# Fitting a minibinder to a DUF3846 protein

A tryptophan on a β-strand is the landmark of this binding site, with nonpolar side chains beside it and acidic ones farther out. It belongs to the target, a DUF3846 domain-containing protein from Streptomyces.

Target sequence: MSAAFALVLRPDSSFDVIEWRSTGDTLNTLYREIDCTSIAVVDLSSEVSMWLDDEGMFKNSPVNIPALTLYAISAPVHQPYHGTAVFTGGPDARGDTTGLTLDQCRALLKLAGINAPTVPAPRAN

Starting minibinder, 67 residues: MIKIKRKNNRFAIKIDDLEVVADLIDVSKNGWYLYRIVRKRDGKEIEARVKNILGLIQIARLFLSER

The predicted pose of the binder on its target:
Amino acid sequence: MSAAFALVLRPDSSFDVIEWRSTGDTLNTLYREIDCTSIAVVDLSSEVSMWLDDEGMFKNSPVNIPALTLYAISAPVHQPYHGTAVFTGGPDARGDTTGLTLDQCRALLKLAGINAPTVPAPRAN
Amino acid sequence: MIKIKRKNNRFAIKIDDLEVVADLIDVSKNGWYLYRIVRKRDGKEIEARVKNILGLIQIARLFLSER
């Protein structure tokens, strides 16, 4: 089972499953997918990290209710989160940010309340 | 191998032979920590906000892997 994906989740509940490799320009991928210049990360579990725009509130980006729903499973919500969020695996023993399997992406979509009965075809990033 | 040295509000994070230095520049009331992170090999900088040292290591590793 290949953990080679990330889930891009948007405030309007649209989403993409993208290829994620722990090597190369993955930080640039996050900047591009989130459309940010300052990034934030929080671990939802040992297996899932959430990435978001550190400045999303100041840009008046929409609140991301689907992402907030996923965050709320792991921790009390003390603030809204704004803009596009990207979900990856957690860090491995070398500190590399791992990917998600397609099954993990499907489970996250279900938990976020997004009806995706089949795994969408991943896109290149 | 990851090696971390802390002095005051600064972390030096070395992963294999690659290194960043992260200086704390802001703490939000909701427990988020903003770091200015400098990559030693070329002096490039980013800012990133994290909840804990694990997040900082994740950012450091991503930044060190970037061209």

Nothing here is measured: the structures are predictions, and the effect of each edit is inferred from the computed interface.

At the start, Arg49 in the binder's fifth strand pairs its backbone with those of target Ile39 and Val41. Binder Trp32, on the fourth strand, covers target Ala40, Val41, Val42 and Tyr81. The binder's helix sets Gln58, Ile59 and Leu62 against the target's tryptophan, Trp51. Each variant is made from the working design, the best binder so far, and compared with it.

## 1. Position 2

What comes of changing isoleucine 2 to lysine in the first strand? The edit is computed to be favorable and enters the working design. Isoleucine rests against target Arg94, whereas lysine only grazes it and Ala93. Binder Arg61 gains a hydrogen bond to the Arg94 backbone, while binder Asn52 loses one to target Asp43, so the contacts offer no clear explanation.

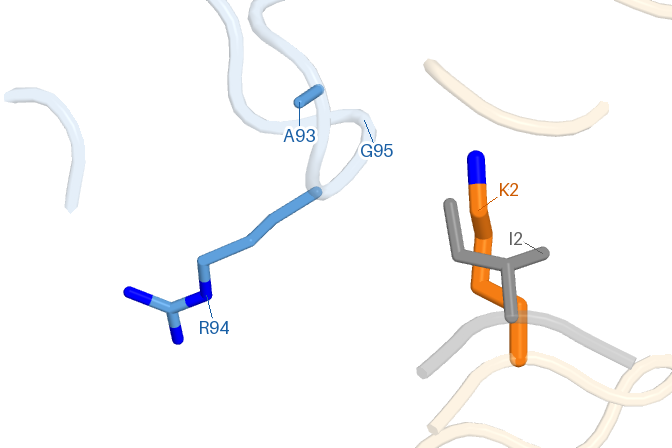
Isoleucine 2 (gray) to lysine (orange), with target Ala93, Arg94 and Gly95 in blue. Throughout, dashed lines are the polar contacts of just the one model drawn; a bond that most other predictions lack is treated as absent in the text.

## 2. Positions 2 and 54

What if we return lysine 2 to isoleucine and change leucine 54 to arginine in the helix? The pair is computed to be neutral and is not kept. Where leucine has no steady partner, arginine forms a salt bridge with target Asp43, hydrogen-bonds to the Ser46 backbone and meets Pro91. Binder Ile2 again leans on target Arg94. A gain at 54 may offset the undoing of the previous edit.

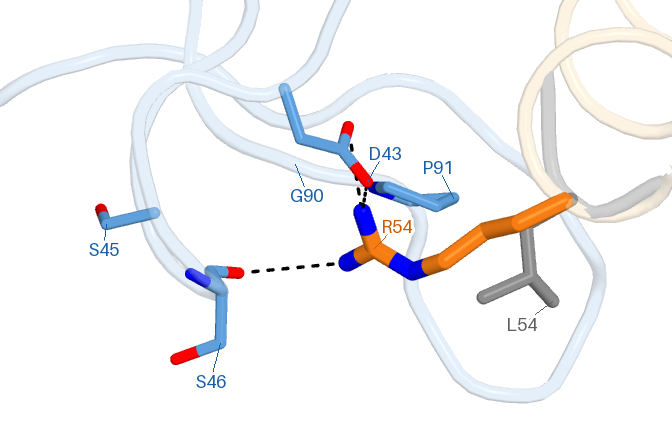
Leucine 54 to arginine, with target Asp43, Ser46 and Pro91.

## 3. Position 55

How does the helix respond to changing glycine 55 to phenylalanine? This is computed to be strongly unfavorable and is discarded. Glycine just brushes target Val41, and with phenylalanine the binder cannot be placed reliably. Probably the helix passes too close to the target to admit a ring.

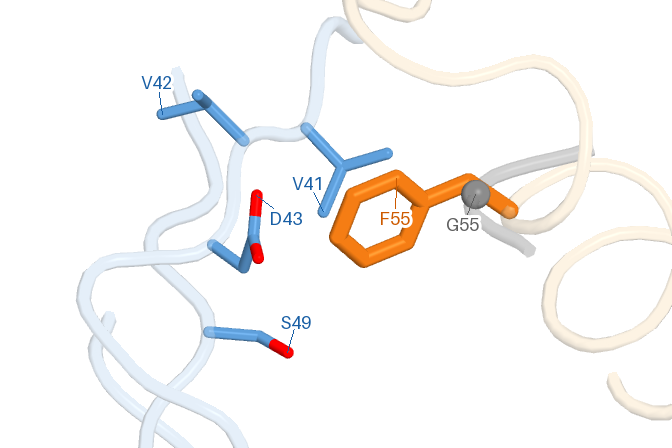
Glycine 55 to phenylalanine, with target Val41, Asp43 and Ser49.

## 4. Positions 54 and 66

What happens when leucine 54 to arginine accompanies glutamate 66 to serine in the tail? Together they are computed to be favorable, and both join the working design. Arginine again reaches target Pro91 and pairs with the negative charge of Asp43. Serine keeps glutamate's contact with target Leu27 but lets go of Asn28. The salt bridge may help, though neither edit is tested alone.

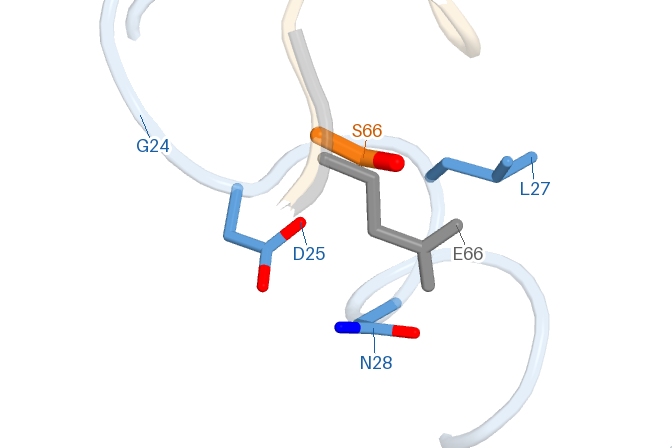
Glutamate 66 to serine, with target Asp25, Leu27 and Asn28.

## 5. Positions 47 and 54

What about glutamate 47 to aspartate in the fifth strand, plus arginine 54 to threonine? The result is computed to be neutral, so the working design stands. Either acid only skims target Ser38 and Ile39. Threonine gives up the salt bridge with target Asp43, which suggests that this bridge is dispensable.

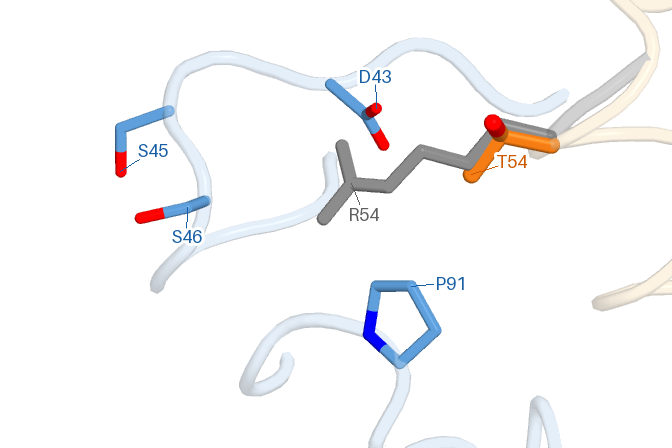
Arginine 54 to threonine, with target Asp43 and Pro91.

## 6. Positions 49 and 66

How do arginine 49 to leucine and serine 66 to phenylalanine fare together? They are computed to be unfavorable, and neither is kept. Leucine preserves the backbone pairing but loses the salt bridge with target Asp54. Phenylalanine extends the tail's reach from target Leu27 to Asn28 and Tyr31. The lost charge pair is a plausible cause, but the new ring could also be responsible.

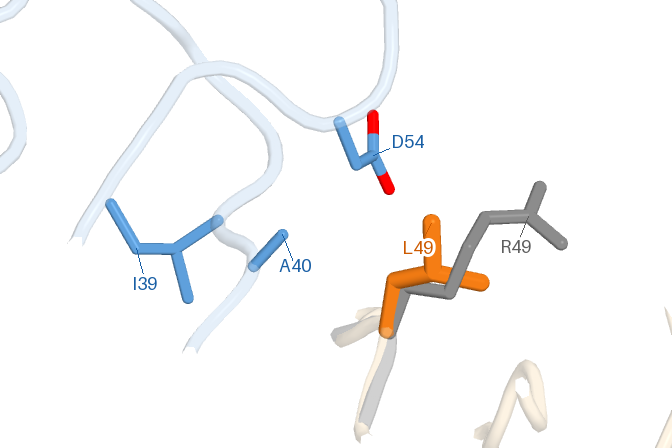
Arginine 49 to leucine, with target Ile39, Ala40 and Asp54.

## 7. Positions 34 and 61

What follows from leucine 34 to alanine in the fourth strand and arginine 61 to methionine in the helix? This variant is computed to be neutral and is set aside. Alanine loses leucine's faint contact with target Ser38 and Asp54. Methionine still lies against target Gly95 and Asp96, without arginine's salt bridge to the latter. It also removes a positive charge near target Arg94, so lost attraction and relieved repulsion may cancel.

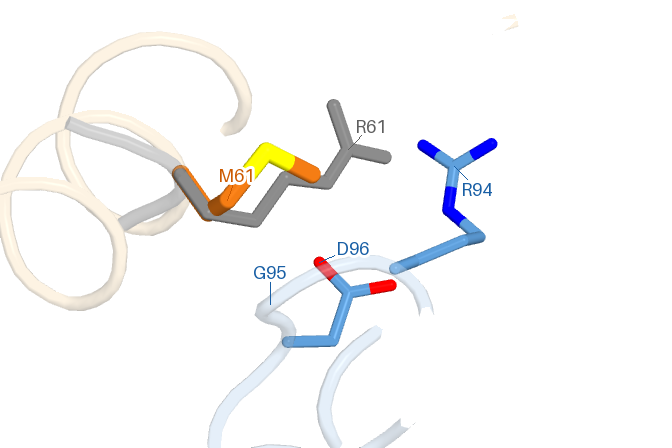
Arginine 61 to methionine, with target Arg94, Gly95 and Asp96.

## 8. Positions 32 and 58

What if we change tryptophan 32 to methionine and glutamine 58 to histidine? The combination is computed to be strongly unfavorable and is dropped. Of the broad target patch under the tryptophan, methionine retains only Val42, and a hydrogen bond to target Gln79 disappears. Histidine keeps glutamine's hydrogen bond to target Thr97 but not the one to Ser49. Either edit could account for the decline.

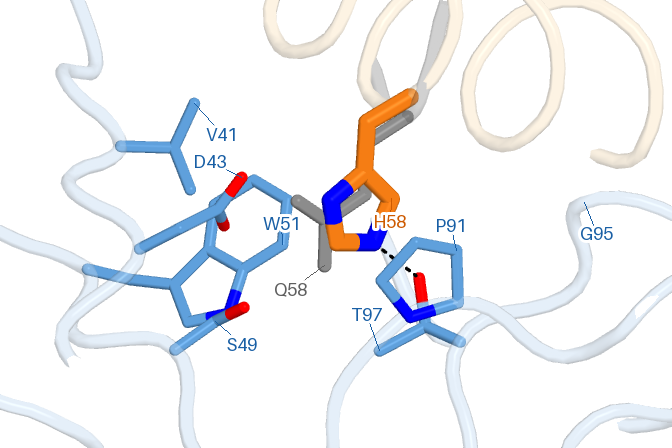
Glutamine 58 to histidine, with target Ser49, Trp51 and Thr97.

## 9. Positions 46 and 58

Where do isoleucine 46 to glutamate, in the fifth strand, and glutamine 58 to serine lead? The outcome is computed to be strongly unfavorable, and the working design stays. Glutamate sits more firmly than isoleucine against target Leu27 and Tyr31, hydrogen-bonding to the latter. The short serine loses glutamine's bonds to target Ser49 and Thr97 and scarcely reaches Trp51. That loss may be costly, as may placing a charge against nonpolar surface.

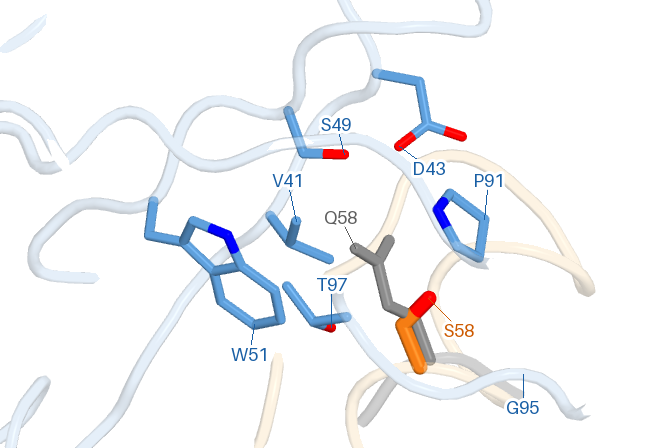
Glutamine 58 to serine, with target Ser49, Trp51 and Thr97.

## 10. Position 67

What does arginine 67 to asparagine do at the chain's end? It is computed to be neutral, and arginine stays. Both residues make only glancing contact with target Asp25, so there seems little to gain or lose.

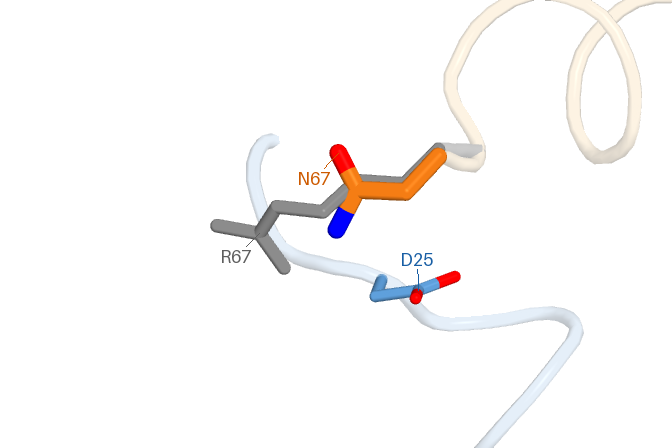
Arginine 67 to asparagine, with target Asp25.

## 11. Positions 50 and 61

How about valine 50 to leucine in the fifth strand, with arginine 61 to glutamine? These edits are computed to be neutral and are left behind. Leucine, like valine, hardly engages target Val41. Glutamine replaces the salt bridge to target Asp96 with a hydrogen bond, again suggesting that binder position 61 needs no charge.

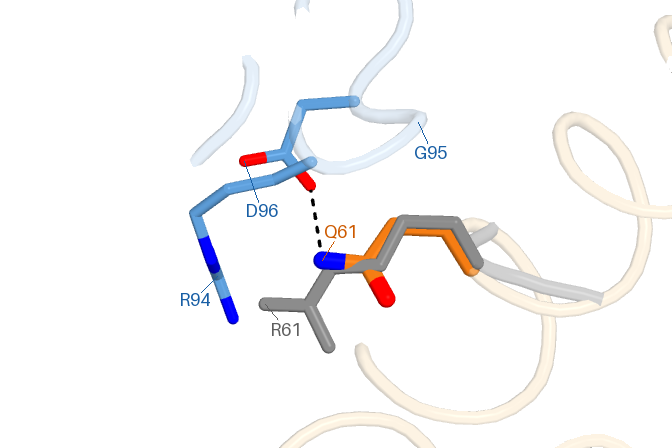
Arginine 61 to glutamine, with target Arg94, Gly95 and Asp96.

## 12. Position 62

What is the effect of leucine 62 to phenylalanine in the helix? It is computed to be strongly unfavorable, so leucine remains. Leucine touches target Thr26 and Trp51, and phenylalanine adds Trp20, Leu27, Leu30 and Thr97, while binder Ser66 slips off target Leu27. The contacts alone do not explain the decline. Perhaps a rigid ring fits this hollow only with strain.

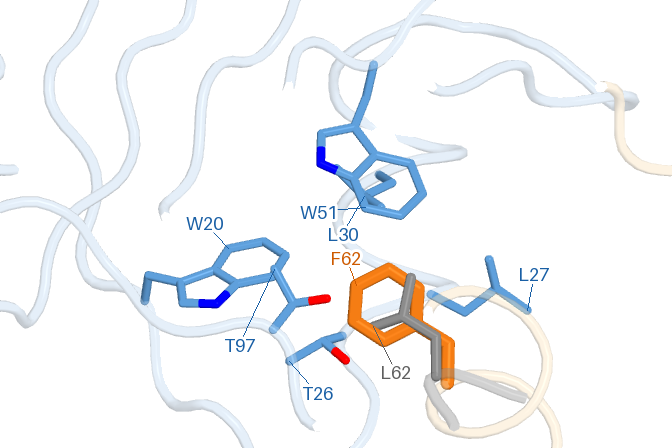
Leucine 62 to phenylalanine, with target Trp20, Leu27, Leu30 and Trp51.

## 13. Position 61

What comes of arginine 61 to histidine? The edit is computed to be neutral and is not adopted. Histidine stays against target Gly95 and trades the Asp96 salt bridge for a hydrogen bond to the Arg94 backbone. This stretch of the target appears to accept several kinds of partner.

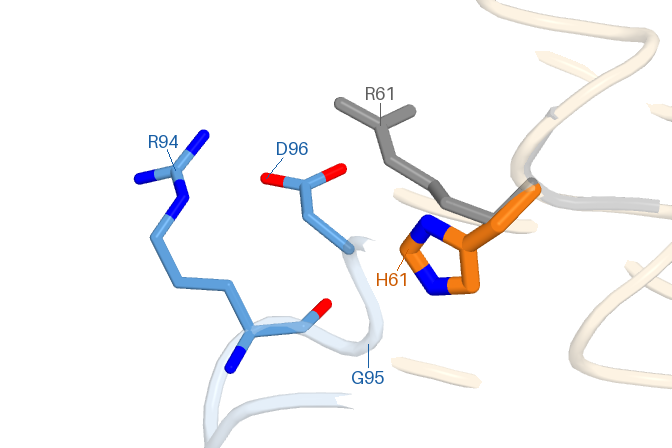
Arginine 61 to histidine, with target Arg94, Gly95 and Asp96.

## 14. Position 47

How does glutamate 47 to leucine fare? The swap is computed to be neutral, leaving the working design unchanged. Acidic or nonpolar, this residue only brushes target Ser38 and Ile39, which probably explains the indifference.

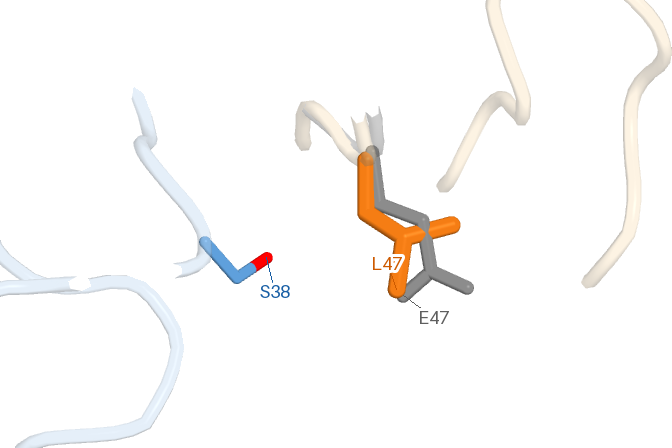
Glutamate 47 to leucine, with target Ser38.

## 15. Positions 59 and 61

What if the helix takes both isoleucine 59 to tyrosine and arginine 61 to tyrosine? This variant is computed to be strongly unfavorable and is discarded. Binder Tyr59 keeps isoleucine's contact with target Trp51 but leaves Val41 and hydrogen-bonds to the Ile39 backbone. Meanwhile, binder Arg49 loses its own backbone bond to Ile39. Binder Tyr61 lies along target Arg94, Gly95 and Asp96, exchanging the salt bridge for a hydrogen bond to Arg94. Since position 61 tolerates other edits, suspicion falls on Tyr59 disturbing the strand pairing, though it is not tested alone.

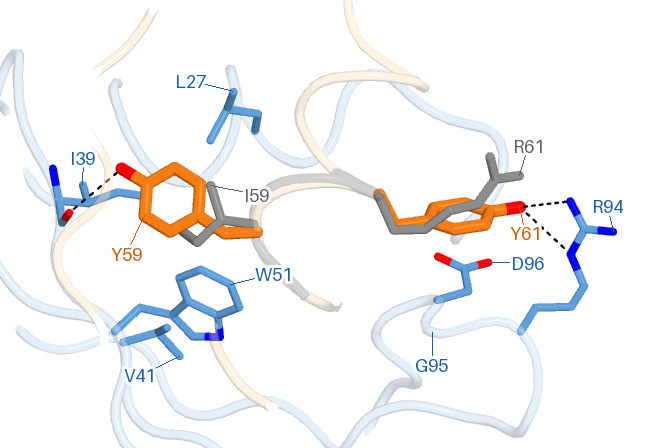
Isoleucine 59 to tyrosine and arginine 61 to tyrosine, with target Ile39, Trp51, Arg94 and Asp96.

## 16. Position 62

What happens with leucine 62 to methionine? The edit is computed to be neutral, and leucine is retained. Methionine reaches beyond target Thr26 and Trp51 to the same residues as phenylalanine, without the penalty. A flexible chain may settle where a ring cannot, but touching more of the target brings no predicted gain.

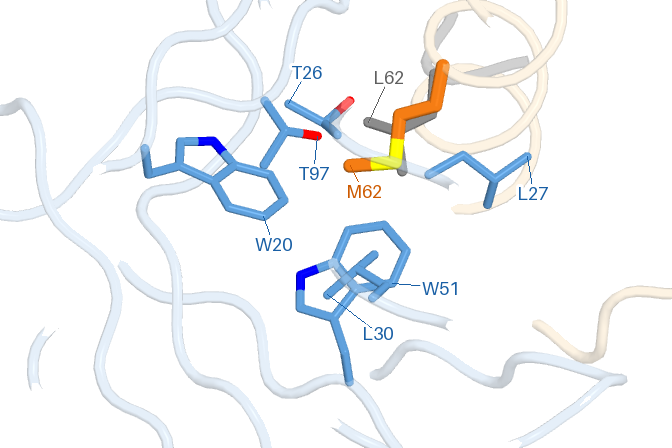
Leucine 62 to methionine, with target Trp20, Leu27, Leu30 and Trp51.

## 17. Positions 2 and 34

What follows from lysine 2 to isoleucine together with leucine 34 to lysine? The pair is computed to be favorable and is carried into the working design. Position 2 goes from grazing target Ala93 to having no lasting contact. At 34, where leucine only skims target Ser38 and Asp54, lysine forms salt bridges with Asp54 and Glu55. Matching this acidic loop is the likelier source of the gain, although the lysine edit is not isolated.

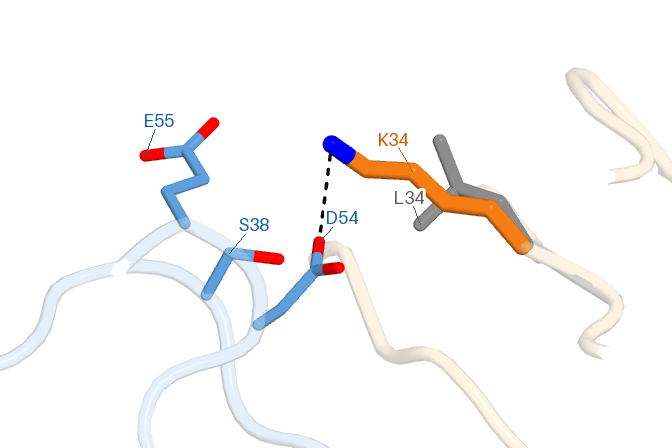
Leucine 34 to lysine, with target Ser38, Asp54 and Glu55.

## 18. Position 47

With binder Lys34 in place, what does glutamate 47 to leucine do? It is again computed to be neutral and is not kept. A backbone hydrogen bond to target Ser38 gives way to backbone pairing with Ile39, and binder Leu62 loses touch with target Leu27. Bonding through the backbone may explain why the side chain matters little.

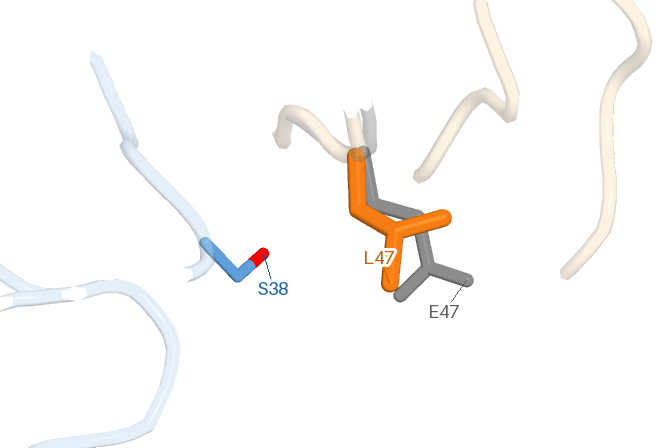
Glutamate 47 to leucine, shown with target Ser38.

## The resulting design

The best design is variant 17, and its changes from the start are together computed to be strongly favorable. They are leucine 34 to lysine, leucine 54 to arginine and glutamate 66 to serine, with position 2 back at isoleucine. Its interface is predicted with confidence.

Final sequence: MIKIKRKNNRFAIKIDDLEVVADLIDVSKNGWYKYRIVRKRDGKEIEARVKNIRGLIQIARLFLSSR

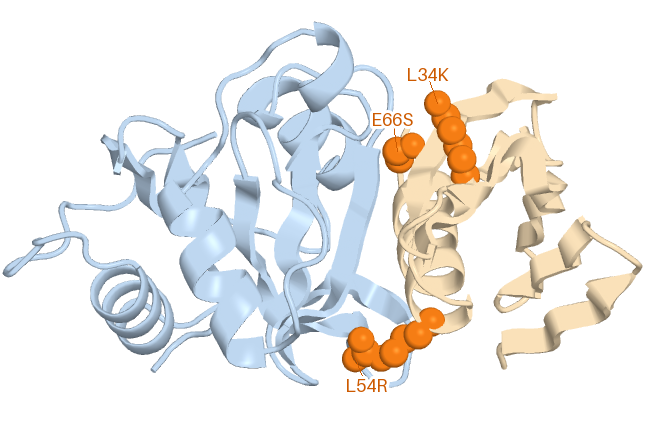
The final complex, with the target in pale blue, the binder in pale orange and side chains that differ from the start as orange spheres.

## What this target wants from a binder

The predictions favor a binder strand paired with target Ile39 and Val41, a broad aromatic side chain such as Trp32 over the neighboring patch, and a helix against target Trp51. On that helix they favor tiny Gly55, Gln58 for hydrogen bonds to target Ser49 and Thr97, aliphatic Ile59, and leucine or methionine at 62. Positive side chains at binder positions 34 and 49 appear to suit the target's acidic loop at Asp54 and Glu55. The evidence for positions 32, 34, 49, 58 and 59 comes from paired edits and is less certain.

Binder Arg54 complements target Asp43 but seems replaceable, and binder positions 47, 61 and 67 accept other side chains. The predictions argue against phenylalanine at binder positions 55 and 62, probably against tyrosine at 59, and more tentatively against giving up Trp32, Arg49 or Gln58.